Reshaping a nanobody against an archaeal HemS/ChuX protein

The starting design is a nanobody that rests all three of its binding loops (CDR1, CDR2 and CDR3) and part of its framework on an archaeal haemin-degrading HemS/ChuX domain-containing protein. All structures and outcomes here are computed predictions, untested by experiment.

Target, possibly one domain of the protein: MLFDLLSDIVKIDDVLLIIKNNVAVSETRSNSLSIRQKEKWITIGDNDGPSHMHINSELITHAEFVEEQKPDLISFSIRFYDQNQERVIGAFFTKMYDLNNHLVVGRKKIYDDLNQKYGSKIKF

Starting nanobody: EVQLVESGGGLVQPGRSLTLSCAASGFTSTIDAMGWYRQAPGKQRELVAAIRDESTDYADSVKGRFTISRDNAKNSIYLQMNSLRPEDTALYYCAARTGVNQVFYWGQGTQVTVSS

The predicted pose of the binder on its target:
Amino acid sequence: MLFDLLSDIVKIDDVLLIIKNNVAVSETRSNSLSIRQKEKWITIGDNDGPSHMHINSELITHAEFVEEQKPDLISFSIRFYDQNQERVIGAFFTKMYDLNNHLVVGRKKIYDDLNQKYGSKIKF
Amino acid sequence: EVQLVESGGGLVQPGRSLTLSCAASGFTSTIDAMGWYRQAPGKQRELVAAIRDESTDYADSVKGRFTISRDNAKNSIYLQMNSLRPEDTALYYCAARTGVNQVFYWGQGTQVTVSS
Repeated sequence: MLFDLLSDIVKIDDVLLIIKNNVAVSETRSNSLSIRQKEKWITIGDNDGPSHMHINSELITHAEFVEEQKPDLISFSIRFYDQNQERVIGAFFTKMYDLNNHLVVGRKKIYDDLNQKYGSKIKF
Repeated sequence: EVQLVESGGGLVQPGRSLTLSCAASGFTSTIDAMGWYRQAPGKQRELVAAIRDESTDYADSVKGRFTISRDNAKNSIYLQMNSLRPEDTALYYCAARTGVNQVFYWGQGTQVTVSS
């Protein structure tokens, strides 16, 4: 279930995969990234490519679809958490709005269809 | 700290040109789009021009006269304003929209006054 969700996300262009700690923020754009799993390790990106990440699937306990109202626009994300309720990975949908700040209906549908497929709150 | 710093505003005669500059710094998130907005006395703030990747968009009232451009090396955008008219008089704001959380960041604005 975790691998299937991450695989569906990686197939969507212009999603920012975010890993953040107290020192650094890493933002990886989903475009043209591969995904595979061997045992507990999920790998996004080719090992010989410009970047890749290794995700310990045993340490992600749940995920949530989040629509967060901001002062001007709504942020659309899928957030992944560990057993301590800490967000360990975020998948943030960009280009949800055009240059005139209007919602792109077709792209919103992609987010909504995923939300319907997996439910808004997911346990692994 | 996120900062957007505008420059290049001033008082000019109708038909003249100005170039506005905006330098961005302190961003820790991908910028989705940048642009110029303006607010004239007694009016609401309006989009003038925006740029994302290689795409641009302009308000109808400035098409053909204004050009937005971006210098990624300097993390800056510019607005070339040609054939200025009195109705272009406004406070011009630089804005950036982040991709992650869809938040706008705004500069303090630079005044453009077009008068005889």

Numbering runs sequentially along each chain, and residues belong to the nanobody unless marked as the target's. CDR1 hydrogen-bonds to target Glu27, while CDR2 and the framework hold the target loop from Lys95 to Asn101. CDR3 reaches that loop too, lies along the target stretch from Lys70 to Ser75, and sets Val100 against target Ile18 and Phe92. Each candidate is built from, and compared with, the working design, meaning the best so far.

1. What happens with Gly99→Val and Asn101→Leu in CDR3, where the glycine grazes target Phe93 and Thr94 and the asparagine rests on target Lys70? The candidate scores below the working design and is dropped. Val99 meets target Leu16 and Thr94, but Leu101 hardly reaches target Lys70, and neighbouring contacts shift. A greasy residue may suit that lysine poorly, though either swap could be responsible.

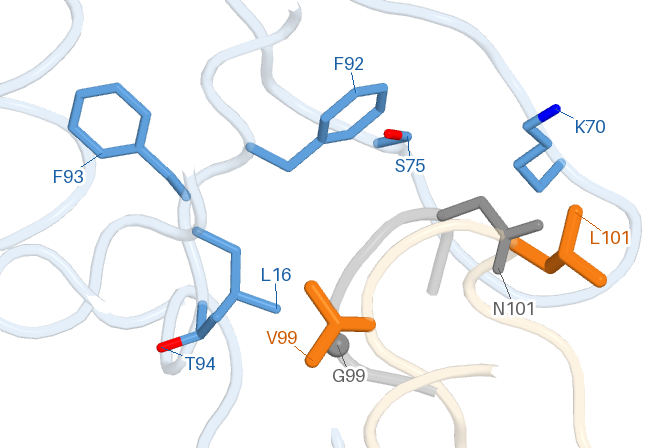
Gly99→Val and Asn101→Leu near target Leu16, Lys70 and Thr94, with old side chains in gray, new ones in orange and target residues in blue. Dashes in these pictures mark polar contacts in a single prediction; a bond that most other predictions lack is treated as absent in the text.

2. Thr30 in CDR1 touches target Leu16 and hydrogen-bonds to target Glu27, while Ala50 in CDR2 sits against target Leu99. How do Thr30→Met and Ala50→Val fare? Predicted affinity is far lower, and no reliable binding arrangement emerges. Losing the hydroxyl beside the glutamate or crowding the leucine could explain it.

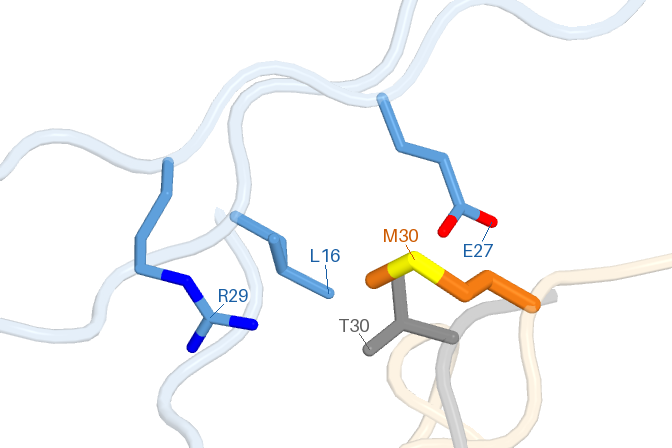
Thr30→Met beside target Leu16, Glu27 and Arg29.

3. Does Ile51→Thr matter, at a CDR2 position that brushes target Leu99? It is predicted to be harmless but no improvement, so isoleucine stays. Threonine is just as peripheral, which probably explains the indifference.

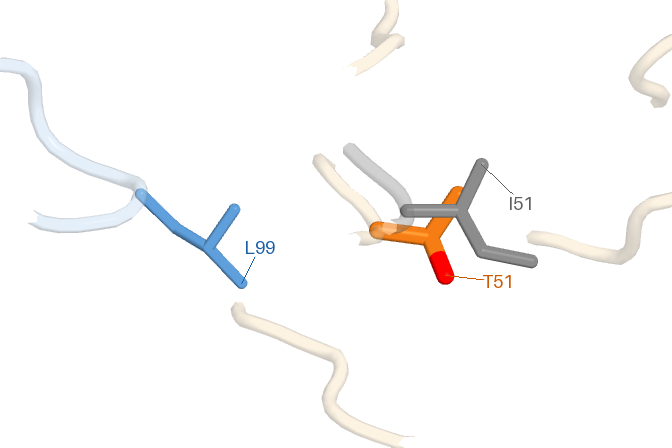
Ile51→Thr near target Leu99.

4. Arg52 in CDR2 leans on target Lys95 and hydrogen-bonds to the backbone of target Tyr97, and Asn101 touches target Lys70. What do Arg52→Val and Asn101→Gln do? Together they are expected to hurt badly, and the nanobody cannot be placed with confidence. Valine lacks arginine's reach and hydrogen-bond donors, making it a plausible but unproven cause.

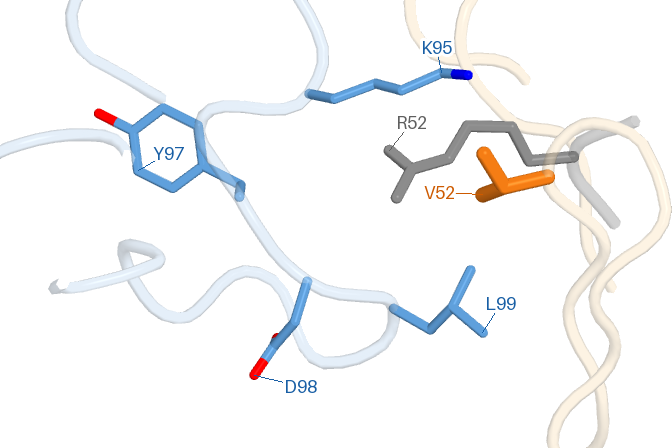
Arg52→Val among target Lys95, Tyr97 and Leu99.

5. What about Ala50→Met, against target Leu99, with Arg97→Tyr in CDR3? That arginine touches target Leu73 and hydrogen-bonds to target Asn101 and the backbones of target Tyr97 and Asp98. The pair scores far below the working design, with no convincing complex. Tyrosine probably cannot reproduce this polar network, and methionine may also be too bulky.

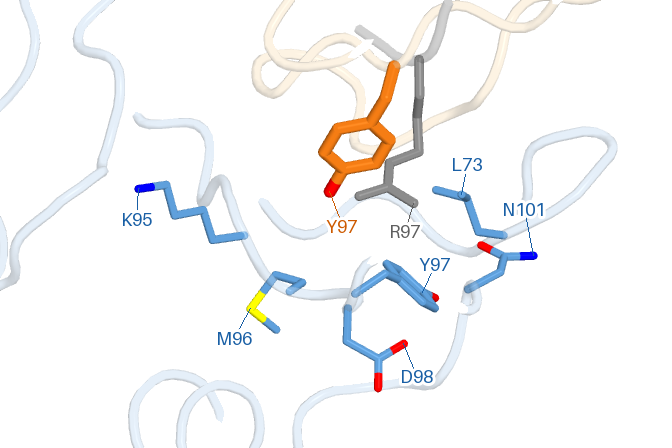
Arg97→Tyr among target Leu73, Tyr97, Asp98 and Asn101.

6. How does CDR1 respond to Thr30→Val and Asp32→Tyr, given that the threonine engages target Leu16 and Glu27 and the aspartate only skims target Lys95? The candidate underperforms severely in silico, and its placement is uncertain. Valine has threonine's shape without its hydroxyl, again suggesting that the bond to the glutamate matters, although the large tyrosine could share the blame.

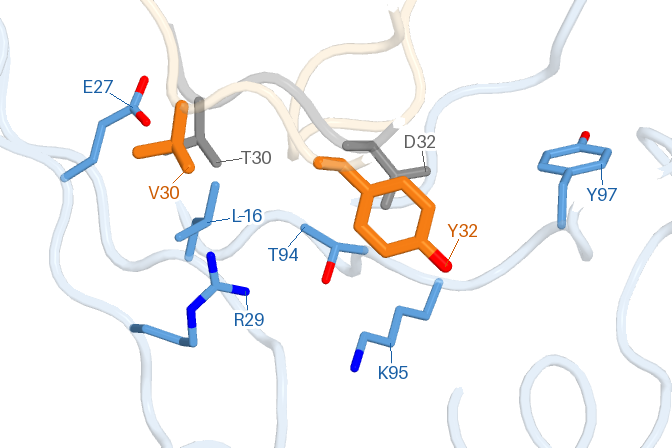
Thr30→Val and Asp32→Tyr near target Leu16, Glu27 and Lys95.

7. Gln102 in CDR3 nestles among target Leu73, Ile74, Ser75 and Tyr97. What follows from Gln102→Arg? This swap alone is predicted to be very harmful, leaving no dependable bound structure. The site probably has trouble accommodating a longer, positively charged side chain.

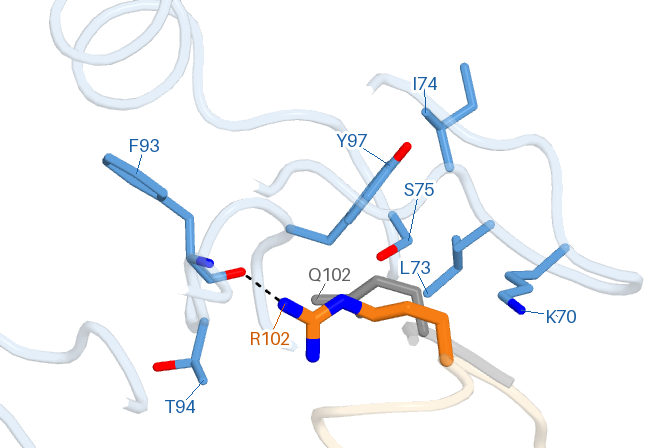
Gln102→Arg among target Leu73, Ile74, Ser75 and Tyr97.

8. What if that same site receives Gln102→Asn, while Gly99→Ser replaces the glycine at the fringe of target Phe93 and Thr94? Predicted affinity is higher, and this becomes the working design. Asn102 still touches target Leu73 and Tyr97 and now hydrogen-bonds to the backbone of target Ile74, while Ser99 settles on target Thr94. Elsewhere, Arg97 packs against target Tyr97 and Thr30 leaves target Leu16. The shorter amide may line up better with the backbone, but the swaps cannot be credited separately.

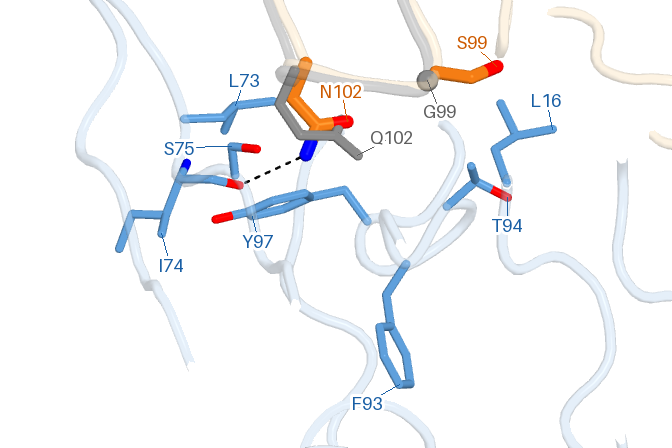
Gln102→Asn and Gly99→Ser with target Leu73, Ile74, Thr94 and Tyr97.

9. Thr30 still bonds to target Glu27, and Asn101 still touches target Lys70. Where do Thr30→Ser and Asn101→Asp lead? The candidate outperforms the working design in silico, and both swaps are carried forward. Ser30 keeps the side-chain hydrogen bond to the glutamate, though the backbone bond is not seen here, and Asp101 stays against the lysine. Retaining a hydroxyl while putting negative charge near a positive one may help, although no salt bridge appears.

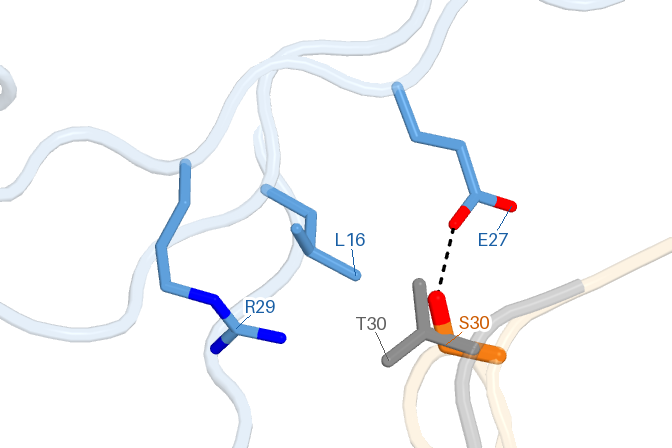
Thr30→Ser beside target Leu16, Glu27 and Arg29.

10. Ser55 in CDR2 scarcely reaches target Leu99, and Ser99 rests on target Thr94. What comes of Ser55→Thr and Ser99→Arg? Predicted affinity is about the same, and neither is kept. Thr55 closes on the leucine and Arg99 adds contact with target Leu16. Extra contact at these spots may be worth little, or the swaps may offset each other.

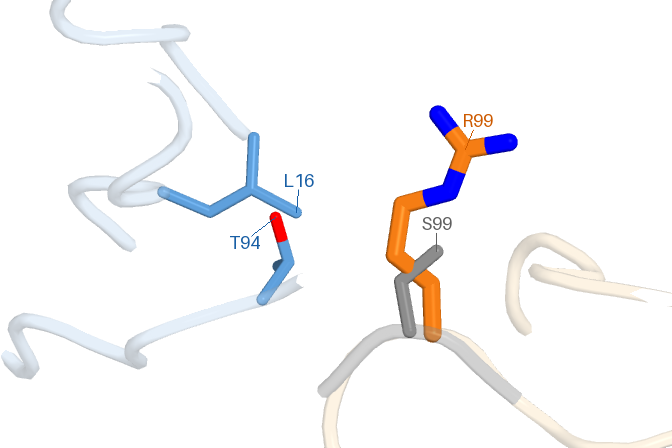
Ser99→Arg near target Leu16 and Thr94.

11. What is the effect of Ser30→Arg, replacing a hydrogen-bond partner of target Glu27, with Ile51→Phe at the edge of target Leu99? The candidate scores far below the working design and has no trustworthy fit. Arginine could in principle pair with glutamate, but may be too large here or repelled by nearby target Arg29. The phenylalanine might also disturb CDR2.

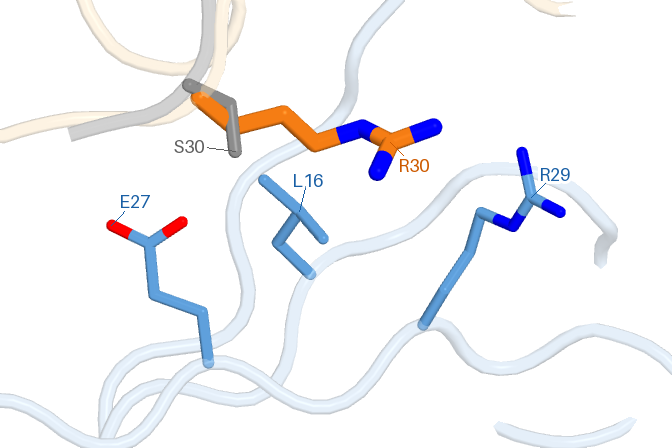
Ser30→Arg beside target Leu16, Glu27 and Arg29.

12. Val103 in CDR3 lies against target Lys70. Does Val103→Leu change anything? It scores about level, so valine remains. Leucine also reaches target Pro71, and Asp101 forms a salt bridge with the lysine, but these additions bring no evident predicted gain.

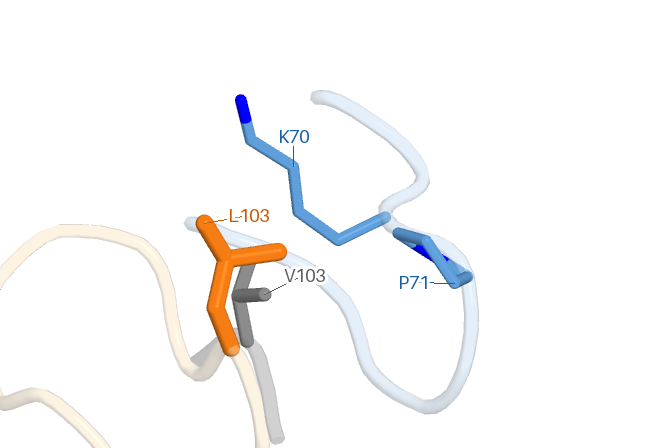
Val103→Leu beside target Lys70 and Pro71.

13. And Val103→Ile, at that same contact with target Lys70? It is predicted to be harmless, without earning a place. Isoleucine simply preserves the contact, suggesting that any of these branched hydrophobic side chains will serve.

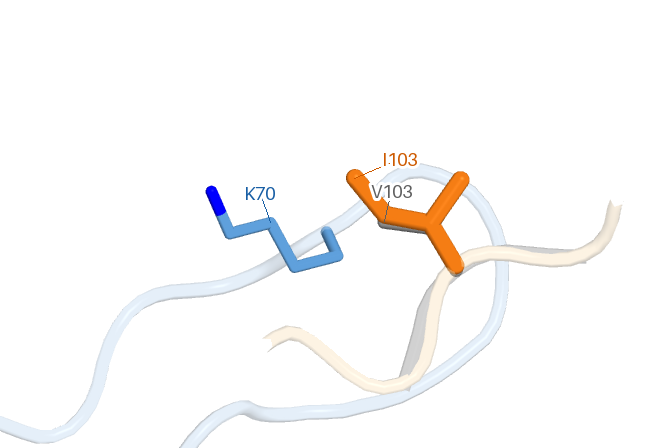
Val103→Ile beside target Lys70.

14. Arg52 now touches target Lys95 and Leu99 and still bonds to the backbone of target Tyr97. How does Arg52→Met compare? Predicted affinity is lower, and arginine stays. Methionine retains only the leucine contact. As with the earlier valine, a hydrophobic side chain seems a poor substitute for a long one with a hydrogen-bonding tip.

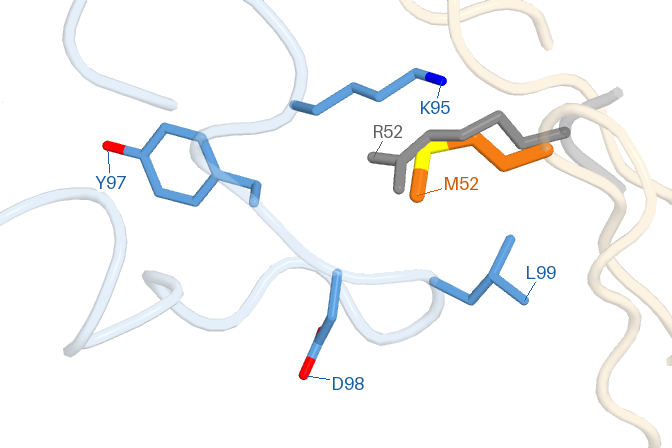
Arg52→Met among target Lys95, Tyr97 and Leu99.

15. Ala33 in CDR1 only just reaches target Leu99. What does Ala33→Asn bring? It is predicted to be helpful and joins the working design. Asn33 lies against the leucine, and Arg97 regains contact with target Leu73. The larger side chain probably fills spare room, since it makes no new hydrogen bond to the target.

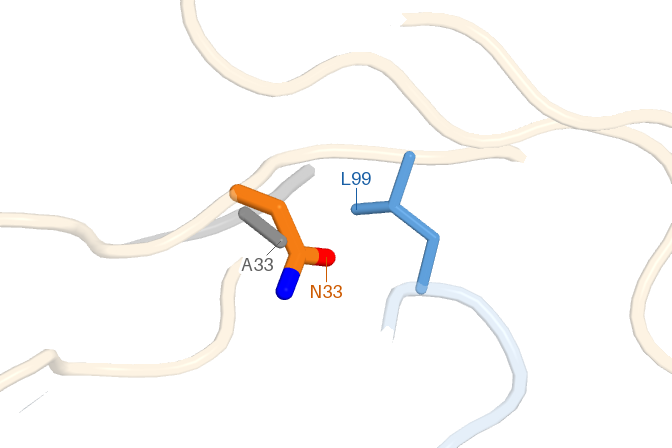
Ala33→Asn near target Leu99.

16. Asp53 in CDR2 forms a salt bridge with target Lys95. What is the result of Asp53→Thr? The candidate scores about the same and is not adopted. Threonine makes no lasting contact, so the bridge appears to add little, perhaps because water competes for both charges.

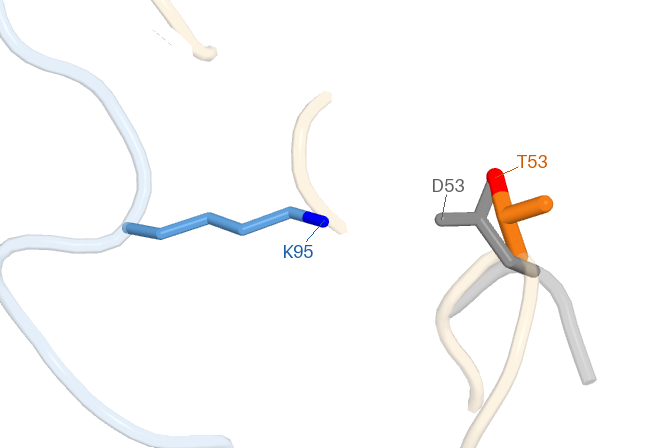
Asp53→Thr near target Lys95.

17. How does Ser55→Phe play out, where the serine grazes target Leu99? It is expected neither to help nor to hurt, and serine is retained. The ring hardly meets the leucine either, so it probably points away from the interface.

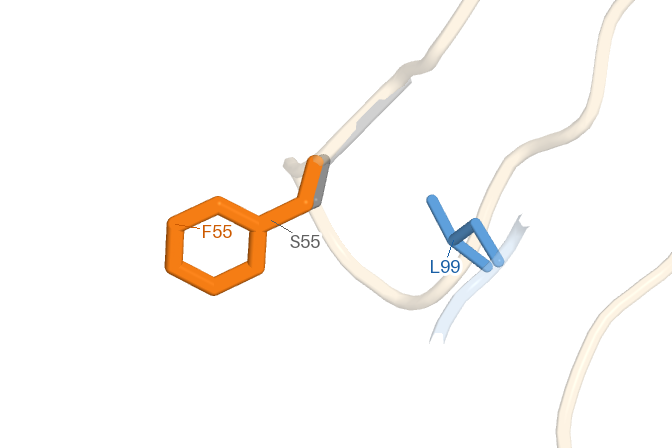
Ser55→Phe near target Leu99.

18. Ser29 in CDR1 now only brushes target Glu27, while Asn102 touches target Leu73 and Tyr97 and bonds to the backbone of target Ile74. What of Ser29→Thr with Asn102→Phe? The pair underperforms by a wide margin in silico. Thr29 hydrogen-bonds to the glutamate, and Phe102 contacts target Leu73, Ile74, Ser75 and Tyr97 but loses the backbone bond. Asp101 and Val103 both leave target Lys70. The ring may be displacing CDR3, though its effect is not isolated.

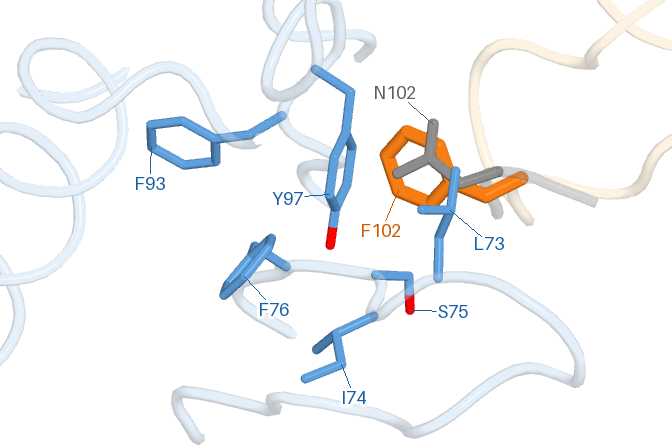
Asn102→Phe among target Leu73, Ile74, Ser75 and Tyr97.

The best design overall is candidate 15, carrying Thr30→Ser, Ala33→Asn, Gly99→Ser, Asn101→Asp and Gln102→Asn. It scores far above the start, and its interface is predicted with confidence.

Final nanobody: EVQLVESGGGLVQPGRSLTLSCAASGFTSSIDNMGWYRQAPGKQRELVAAIRDESTDYADSVKGRFTISRDNAKNSIYLQMNSLRPEDTALYYCAARTSVDNVFYWGQGTQVTVSS

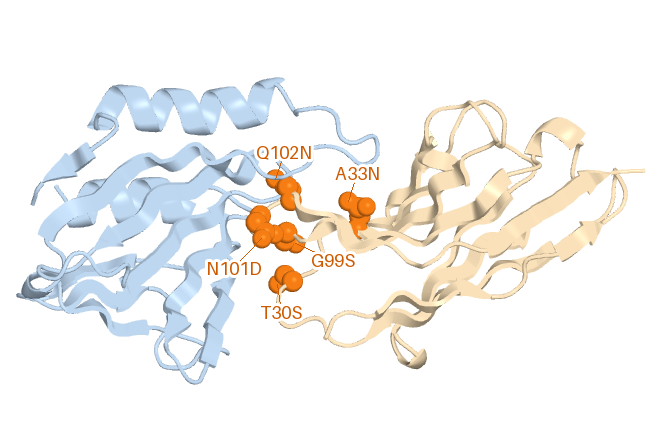
The final complex, with the target in pale blue, the nanobody in pale orange and the side chains that differ from the start as orange spheres.

Against this target, the predictions favor polar side chains of the length needed to reach its backbone: arginine at 52 and, with less direct evidence, arginine at 97 and asparagine at 102. They also favor a small hydroxyl-bearing residue at 30 facing target Glu27, and asparagine at 33 against target Leu99. Ser99 and Asp101 suit the modelled interface, though each arrives with another swap. Tyr37, Leu47, Asp57, Val100 and Phe104 supply further contacts but are never varied.

Positions 53, 55 and 103 look tolerant of the swaps tried. The predictions argue against hydrophobic replacements at 52 and bulky ones at 102 and, from paired swaps only, against removing the hydroxyl at 30 or enlarging Ala50. Added contacts alone do not reliably raise predicted affinity, and fitting the size and hydrogen-bonding needs of each site appears to count for more.